A binder for this site on DNA polymerase III subunit beta has to solve two chemical problems at once. It must cover exposed hydrophobic side chains spread over helices and loops, and it must sit against a neighboring patch where acids and bases lie close together. Burying nonpolar surface usually helps, but burying a charge without a partner can cancel the gain.

Target sequence: MTTTSASLKPRSRAEVLDRLRSEADAVKALGVTSLYLFGSALRDEIGPASDVDVFVDYDPQGPFNAFDLVAAKRHLEEQLGVRVDLTTRRGLHPLIRAEVEKTALRVF

Starting binder, an 85-residue minibinder: MSKRTKEFIEFLEEFVEDFKELLKEFEKGNKKALFRYYKKVGFLAYLDPDYPEFGPPYEDIKDIIESLKVFIKILKEIIEELKKQ

Co-folded model of the target and the binder:
């Protein structure tokens, strides 16, 4: 049953990173050019209830749109087995963007 | 309705619930909800090009509360329009 492994929740930062990296080709195929991990998953051990916070870049002159963003979110949630809060770099409010960018970990 | 549109509606419904929860936290005076708010509020310009790209740079809890009520109303209207298709 292949969905059993997809429902296993990551238990560490390293496991979150490994899973995100393994999905790089699929996420790039949707139009994402880079992906960053931030927030609680970066700082703390991942608990079963923890969301995974990521932000992405994309080519603003290309065809990437809100539907593609949602497709990337859904794909990652299916593969990680936890909720993924996915946003864009510009979707970070200016009051927190500099600090988030400074501390985020580039996944690809 | 397409699978792509259904997934987008579900995403918007999740966004509405997140904003409702933020509203409850701010009404209780919980300032720790500010980071959660700032993670999400700038994304509205991506969903609705008539909105400011980053939303208002409010730090006053009263202004944030009123903004959240407006955002919830607009998102619900978008959801209803998408469901009519």

All structures and changes in binding here are predictions, and none has been measured.

Initially, the binder's first helix lays Phe8 and Phe11 against the target's Ala66 to Lys73 stretch, while its Glu14 and Asp18 pair with target Arg83. Its second helix brings Phe35, Tyr38, Phe43 and Tyr46 to hydrophobic surfaces, and Lys39 and Lys40 to target Asp53 and Asp85. Each round mutates the working design, meaning the best binder so far, and is compared with it.

## Round 1

Arg4 to Ala, Phe8 to Tyr, Phe11 to His and Lys39 to Glu together come out far behind in the prediction. No reliable pose emerges, so any explanation is inference. Two phenylalanines resting on target Val70 become more polar, and the lysine paired with target Asp53 becomes an acid that could repel it. The starting design stays.

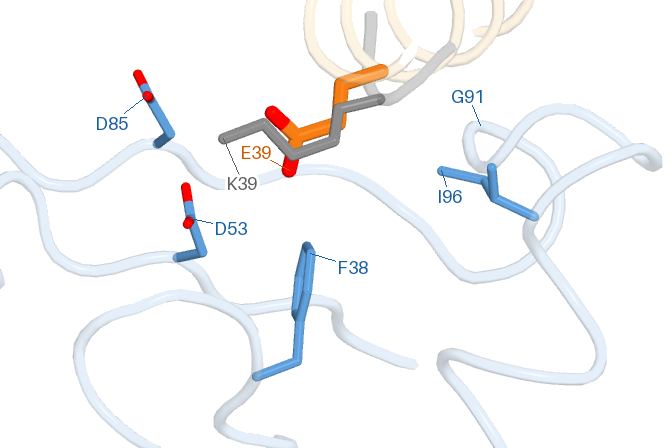
Lys39 to Glu, laid onto the earlier pose near target Phe38, Asp53 and Asp85, with the old side chain gray, the new one orange and target residues blue. The close-ups each come from a single predicted structure, whose polar contacts are dashed; the text follows the consensus of the predictions, so the two can differ.

## Round 2

Tyr38 to Asn with Leu47 to Tyr gives a much poorer predicted binder, without a trustworthy placement. Binder Tyr38 covers target His93, Leu95 and Ile96, which a small polar amide is ill suited to do. Leu47 only grazes target Ala66, although a bulkier ring there could also disturb the fit. Both are dropped.

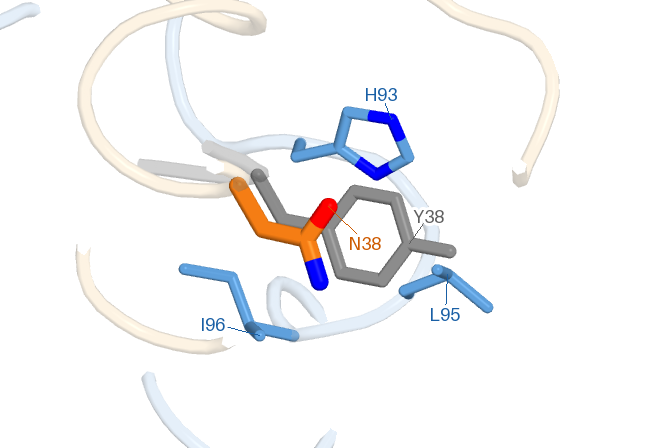
Tyr38 to Asn beside target His93, Leu95 and Ile96.

## Round 3

Arg4 to Ala plus Phe54 to His scores about level with the working design and is not kept. Alanine gives up the hydrogen bond to target Asn65 and the salt bridge to Asp68, and only brushes Phe67. Histidine loses a faint touch on target His93 and Pro94, while binder Tyr58 picks up His93. Arg4's polar contacts look dispensable, perhaps because water competes for them.

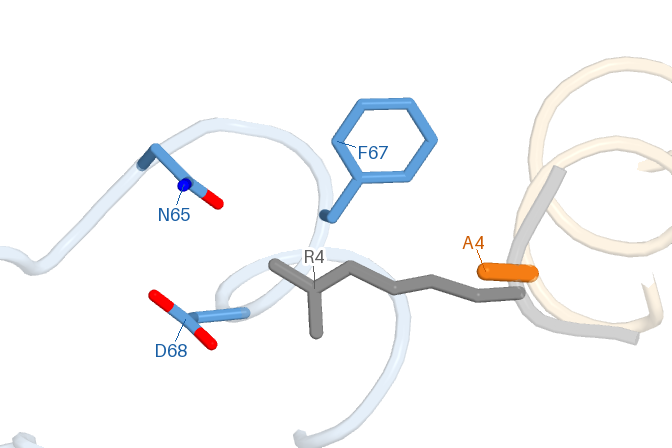
Arg4 to Ala near target Asn65, Phe67 and Asp68.

## Round 4

Tyr38 to Leu and Phe54 to Met leave predicted binding about unchanged, so neither is retained. Leucine preserves the packing on target His93, Leu95 and Ile96 and the backbone hydrogen bond to His93. Methionine is as peripheral as its predecessor. Binder position 38 seems to need hydrophobic bulk more than an aromatic ring or hydroxyl.

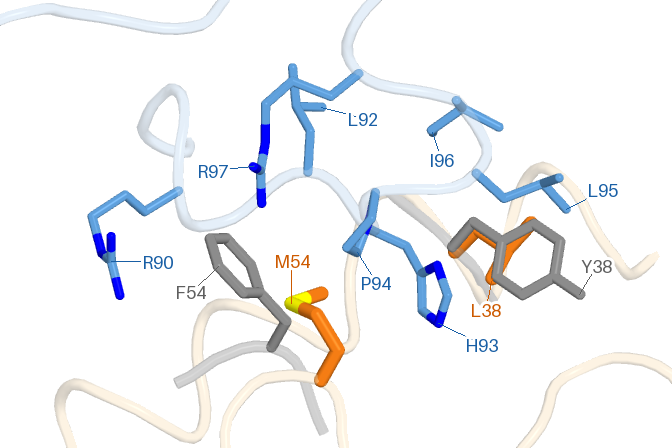
Tyr38 to Leu and Phe54 to Met around target His93, Pro94, Leu95 and Ile96.

## Round 5

The set Arg4 to Tyr, Phe8 to Ile, Tyr46 to His and Pro56 to Ala is computed to be unfavorable and is discarded. Isoleucine loses Phe8's hold on target Ala66, Phe67 and Val70. Histidine leaves target Tyr58, Asn65 and Ala66 for Thr88, Arg90 and Gly91. Tyr4 still reaches target Phe67, and Ala56 gains a backbone hydrogen bond to His93 as binder Tyr38 loses one. Reduced hydrophobic cover is a plausible cause.

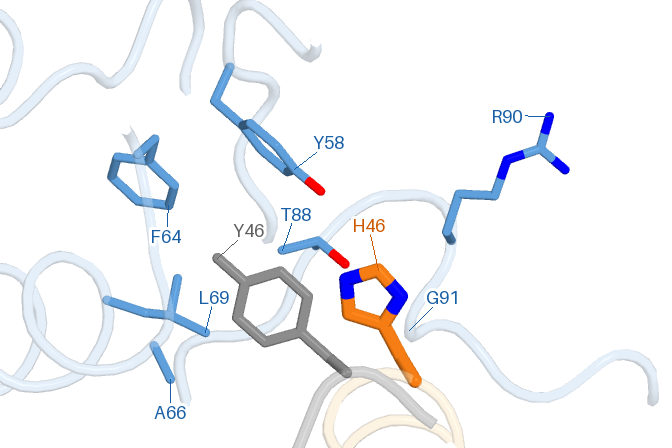
Tyr46 to His among target Tyr58, Ala66, Thr88, Arg90 and Gly91.

## Round 6

With Arg4 to Val and Phe35 to Ile, the design is expected to be a far weaker binder. Its pose is uncertain. Since losing the arginine was tolerated in round 3, suspicion falls on binder Phe35, whose ring spans target Ile96 and Val100. Isoleucine may lack that reach, though valine's poor helix propensity could contribute too. The pair is dropped.

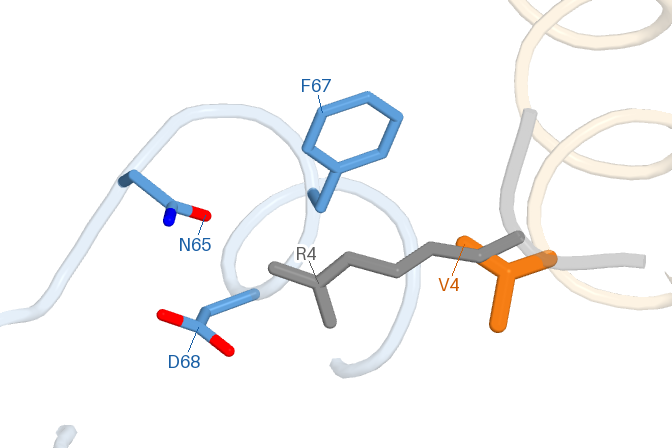
Arg4 to Val near target Asn65, Phe67 and Asp68.

## Round 7

Arg4 to Lys, Phe8 to Leu, Phe54 to Tyr and Pro57 to Gly make no appreciable difference in the prediction and are not adopted. Lys4 and Leu8 retain only target Phe67, and Gly57 loses a faint touch on His93. Meanwhile, Tyr54 settles on target His93 and Pro94, and binder Phe11 gains Leu69. Gains and losses may offset each other.

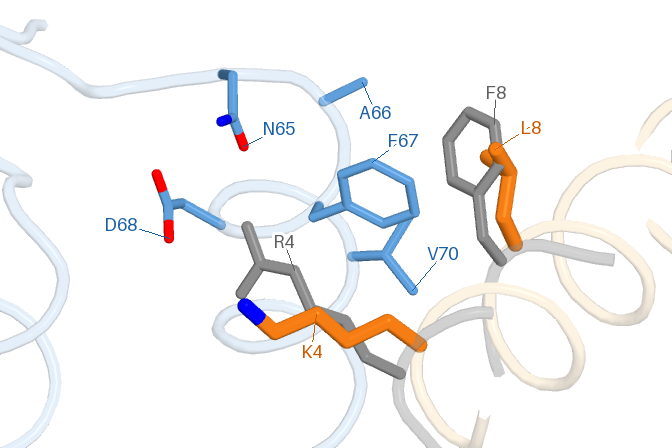
Phe8 to Leu and Arg4 to Lys along target Asn65, Ala66, Phe67, Asp68 and Val70.

## Round 8

Phe11 to Trp, Lys39 to Asn, Lys40 to Trp and Tyr46 to Thr score far below the working design. No dependable complex is predicted. Both lysines that paired with target Asp53 and Asp85 are gone, threonine offers little to cover target Tyr58 and Ala66, and Trp11 might crowd Val70. Any of these could matter, and all are discarded.

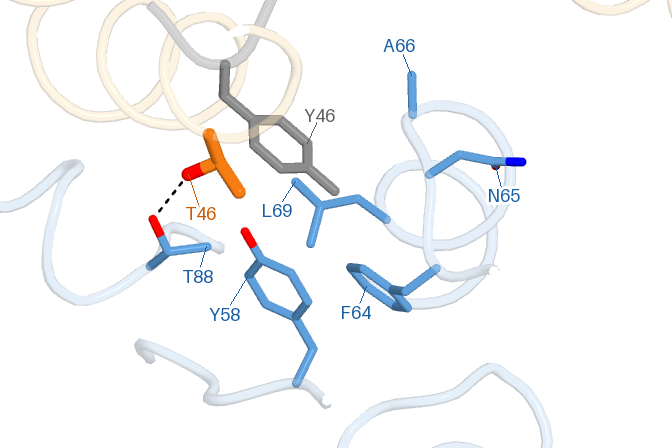
Tyr46 to Thr facing target Tyr58, Asn65 and Ala66.

## Round 9

Glu53 to Gly with Phe54 to Tyr is computed to be roughly neutral, leaving the starting design in place. Binder position 53 makes no lasting contact either way. Tyr54 turns a light touch into packing on target His93 and Pro94 and hydrogen bonds to the Arg90 backbone. Extra contacts need not bring a net gain, and glycine may cost the third helix some stability.

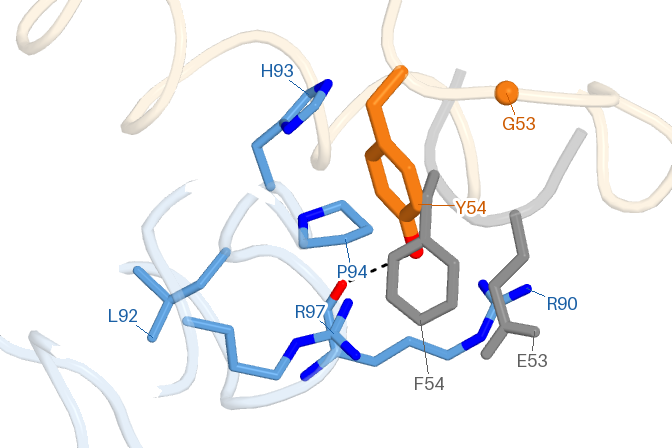
Phe54 to Tyr and Glu53 to Gly near target Arg90, His93 and Pro94.

## Round 10

Tyr46 to Trp and Tyr51 to Leu come out ahead in the prediction, and both enter the working design. Where tyrosine lay on target Tyr58, Asn65 and Ala66, tryptophan packs against Tyr58, Ala66, Leu69 and Thr88. Its hydrogen bond goes to target Tyr58 instead of the Asn65 backbone. Binder Pro57 also gains target Leu95, while Tyr38 loses its backbone bond to His93.

Position 51 has no stable target contact, so the larger indole filling this hydrophobic surface is the likelier explanation, although it is not tested alone.

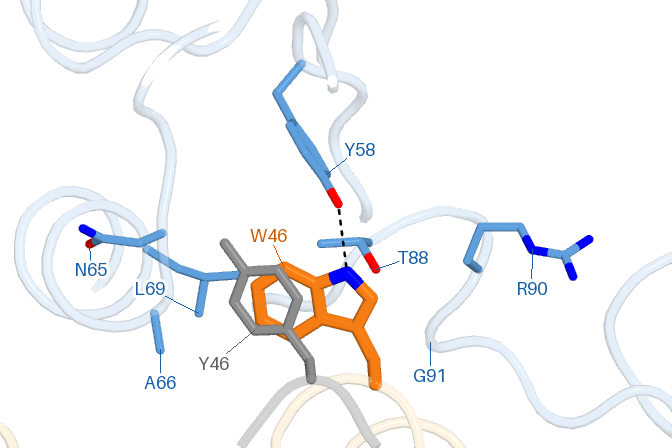
Tyr46 to Trp among target Tyr58, Ala66, Leu69 and Thr88.

## Round 11

Glu7 to Asp, Arg36 to Glu, Pro52 to Lys and Glu59 to Lys yield a better predicted binder, and all are carried forward. The contacts do not explain why. Asp7 skims target Val70 and Arg74 as glutamate did, and positions 52 and 59 have no persistent contact before or after. Glu36 even approaches the like charges of target Asp53 and Asp85, and binder Arg4 loses its salt bridge to Asp68.

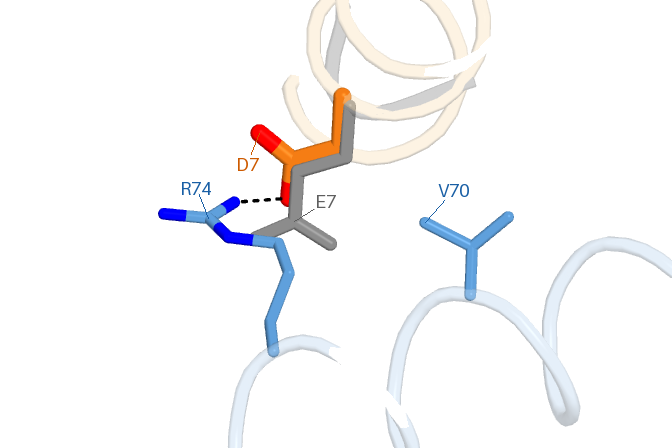
Glu7 to Asp beside target Val70 and Arg74.

## Round 12

Leu22 to Ile plus Pro56 to Glu scores about the same as the working design and is left behind. Neither the first-helix position nor the loop position engages the target steadily, before or after, which fits the flat result.

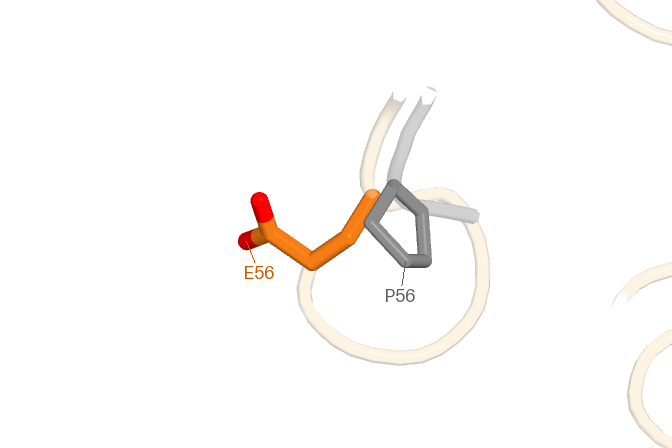
Pro56 to Glu, with no target residue near enough to draw.

## Round 13

Asp7 to Glu, Glu36 to Val, Lys39 to Ala and Gly55 to Leu are expected to make a weaker binder and are rejected. Alanine still touches target Phe38 but forfeits salt bridges to Asp53 and Asp85. Leu55 loses glycine's backbone hydrogen bond to target His93, although binder Tyr38 regains one, and Trp46 loses its bond to Thr88 and packing on Gly91. Glu7 stays marginal. Val36 removes an acid from beside the target aspartates, but that apparently cannot offset the losses.

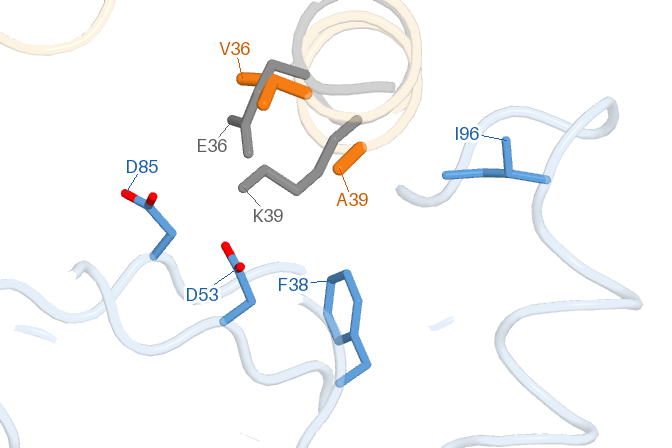
Lys39 to Ala and Glu36 to Val near target Phe38, Asp53 and Asp85.

## Round 14

Arg4 to Pro, Thr5 to Val, Asp7 to Ser and Glu14 to Met are computed to be strongly unfavorable, and none is kept. Methionine lies against target Arg83 but cannot replace the glutamate's salt bridge to Lys73. Pro4 and Val5 pack on target Phe67, and Ser7 and binder Glu10 make polar contacts with Arg74, yet these do not rescue the design. The missing acid is one suspect, and a first helix loosened by poor helix formers is another.

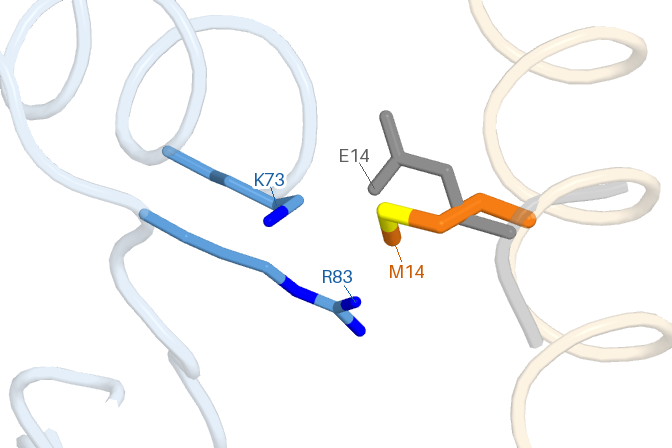
Glu14 to Met beside target Lys73 and Arg83.

## Round 15

Phe11 to Leu with Phe15 to Ile scores above the working design and replaces it. Leucine packs on target Val70 and Lys73 just as phenylalanine did, and position 15 has no sustained target contact. Binder Lys39 adds packing on target Asp85, while Phe8 loses Val70 and Asp18 nears the like charge of Asp85. Smaller side chains may let the helix seat better, but the contacts offer no clear explanation.

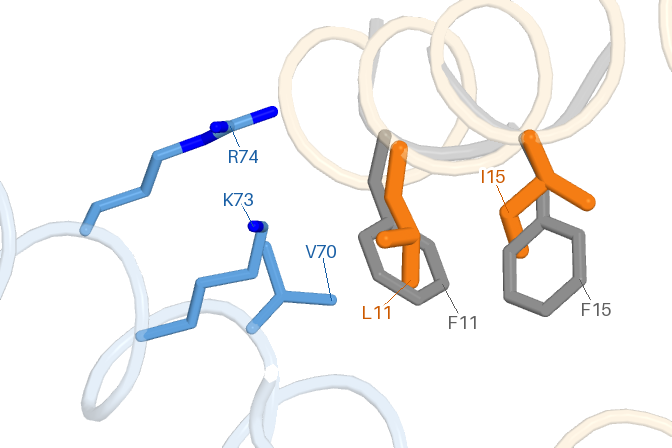
Phe11 to Leu and Phe15 to Ile near target Val70, Lys73 and Arg74.

## Round 16

Arg4 to Leu, Glu14 to Lys, Tyr38 to Phe and Lys40 to Arg come out behind in the prediction and are dropped. Glu14 was bridging target Lys73, Arg74 and Arg83, whereas lysine merely grazes Arg83. Binder Phe8 and Leu11 also lose packing on target Phe67 and Val70, respectively. The other mutations preserve their main partners: Leu4 keeps target Phe67, binder Phe38 keeps His93 and Leu95 and adds Ile96, and Arg40 keeps Asp85. That points toward the charge reversal.

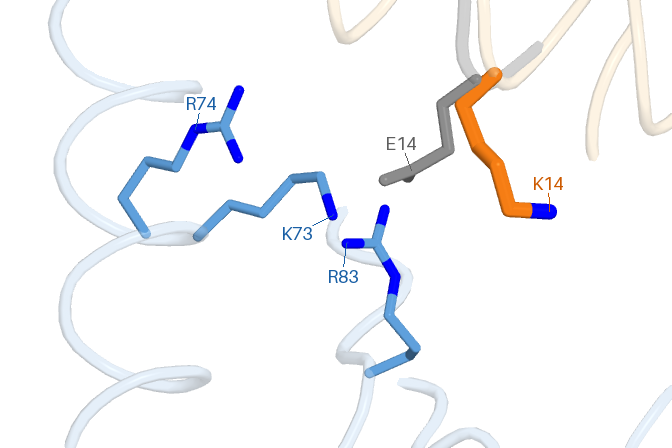
Glu14 to Lys facing target Lys73, Arg74 and Arg83.

## Round 17

Leu11 to Gln, Tyr38 to Asn, Lys40 to Asn and Val41 to Ser give a far poorer predicted binder, also discarded. It has no convincing pose. Polar groups replace the cover on target Val70 and Leu95, the charge of binder Lys40 no longer answers Asp85, and serine replaces a valine at the fringe of His93. Asn38 also appeared in round 2, which adds to the suspicion against it without isolating it.

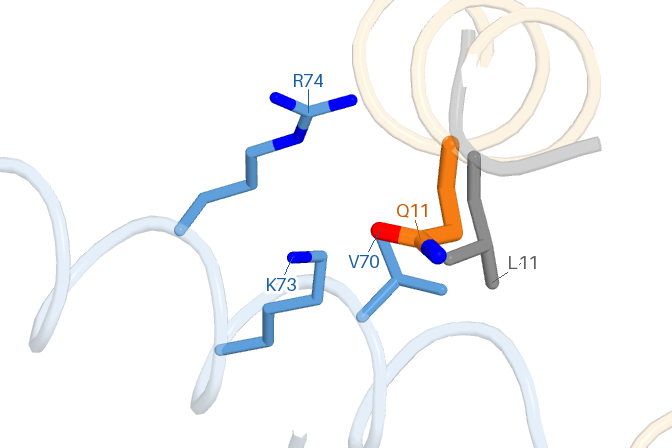
Leu11 to Gln near target Val70, Lys73 and Arg74.

## Round 18

Arg4 to Met, Asp7 to Arg, Glu14 to Arg and Asp18 to Gly score well below the working design, a large drop, and are not kept. Arg14 finds target Glu77 but confronts Lys73 and Arg83, while Arg7 sits against Arg74. Glycine removes Asp18's salt bridge to target Arg83, and binder Lys40 loses Asp85. Met4 simply retains Phe67. The likely problem is replacing acids with bases along a mostly positive surface.

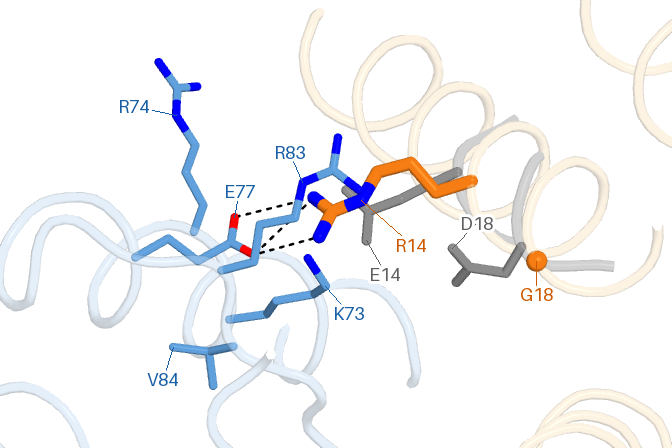
Glu14 to Arg and Asp18 to Gly near target Lys73, Arg74, Glu77 and Arg83.

## What the target asks of a binder

The best design is the one from round 15, which also carries the mutations of rounds 10 and 11. It is expected to be a much stronger binder than the start, and its interface is modelled with confidence.

Final sequence: MSKRTKDFIELLEEIVEDFKELLKEFEKGNKKALFEYYKKVGFLAWLDPDLKEFGPPYKDIKDIIESLKVFIKILKEIIEELKKQ

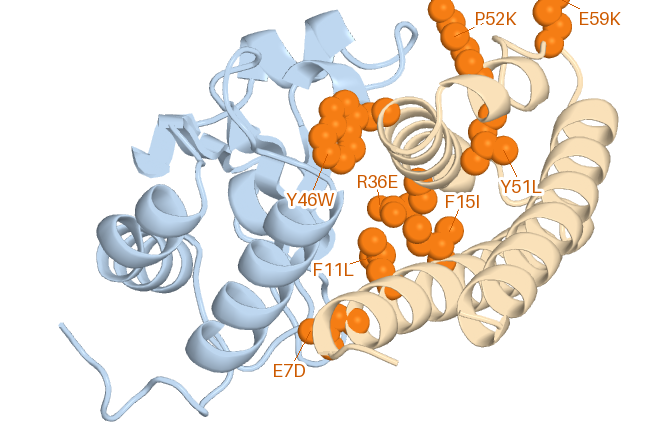
The final complex, with the target pale blue, the binder pale orange and side chains that differ from the start as orange spheres.

The predictions favor a hydrophobic face on the binder's second helix. Trp46 covers target Tyr58, Phe64, Ala66 and Leu69 and hydrogen bonds to Tyr58 and Thr88. Binder Phe43 adds target Leu69 and Thr87, and Phe35 covers target Phe38, Ile96 and Val100. Binder position 38 needs nonpolar bulk against target His93 and Leu95, with tyrosine or leucine both serving. On the first helix, Phe8 meets target Phe67 and Leu11 suits Val70 and Lys73. In the binder's loop, Gly55 and Pro57 hold target His93.

They also favor matched charges: acids at binder positions 14 and 18 toward the target's Lys73, Arg74 and Arg83 cluster, and bases at 39 and 40 toward Asp53 and Asp85. Positions 4 and 54 appear more forgiving.

Because mutations came in groups, these preferences are inferences. Still, every variant that removed the charge of binder Glu14 or Lys39 fell behind in the prediction, so avoid neutralizing or reversing either, and avoid small polar residues at binder positions 38 and 46.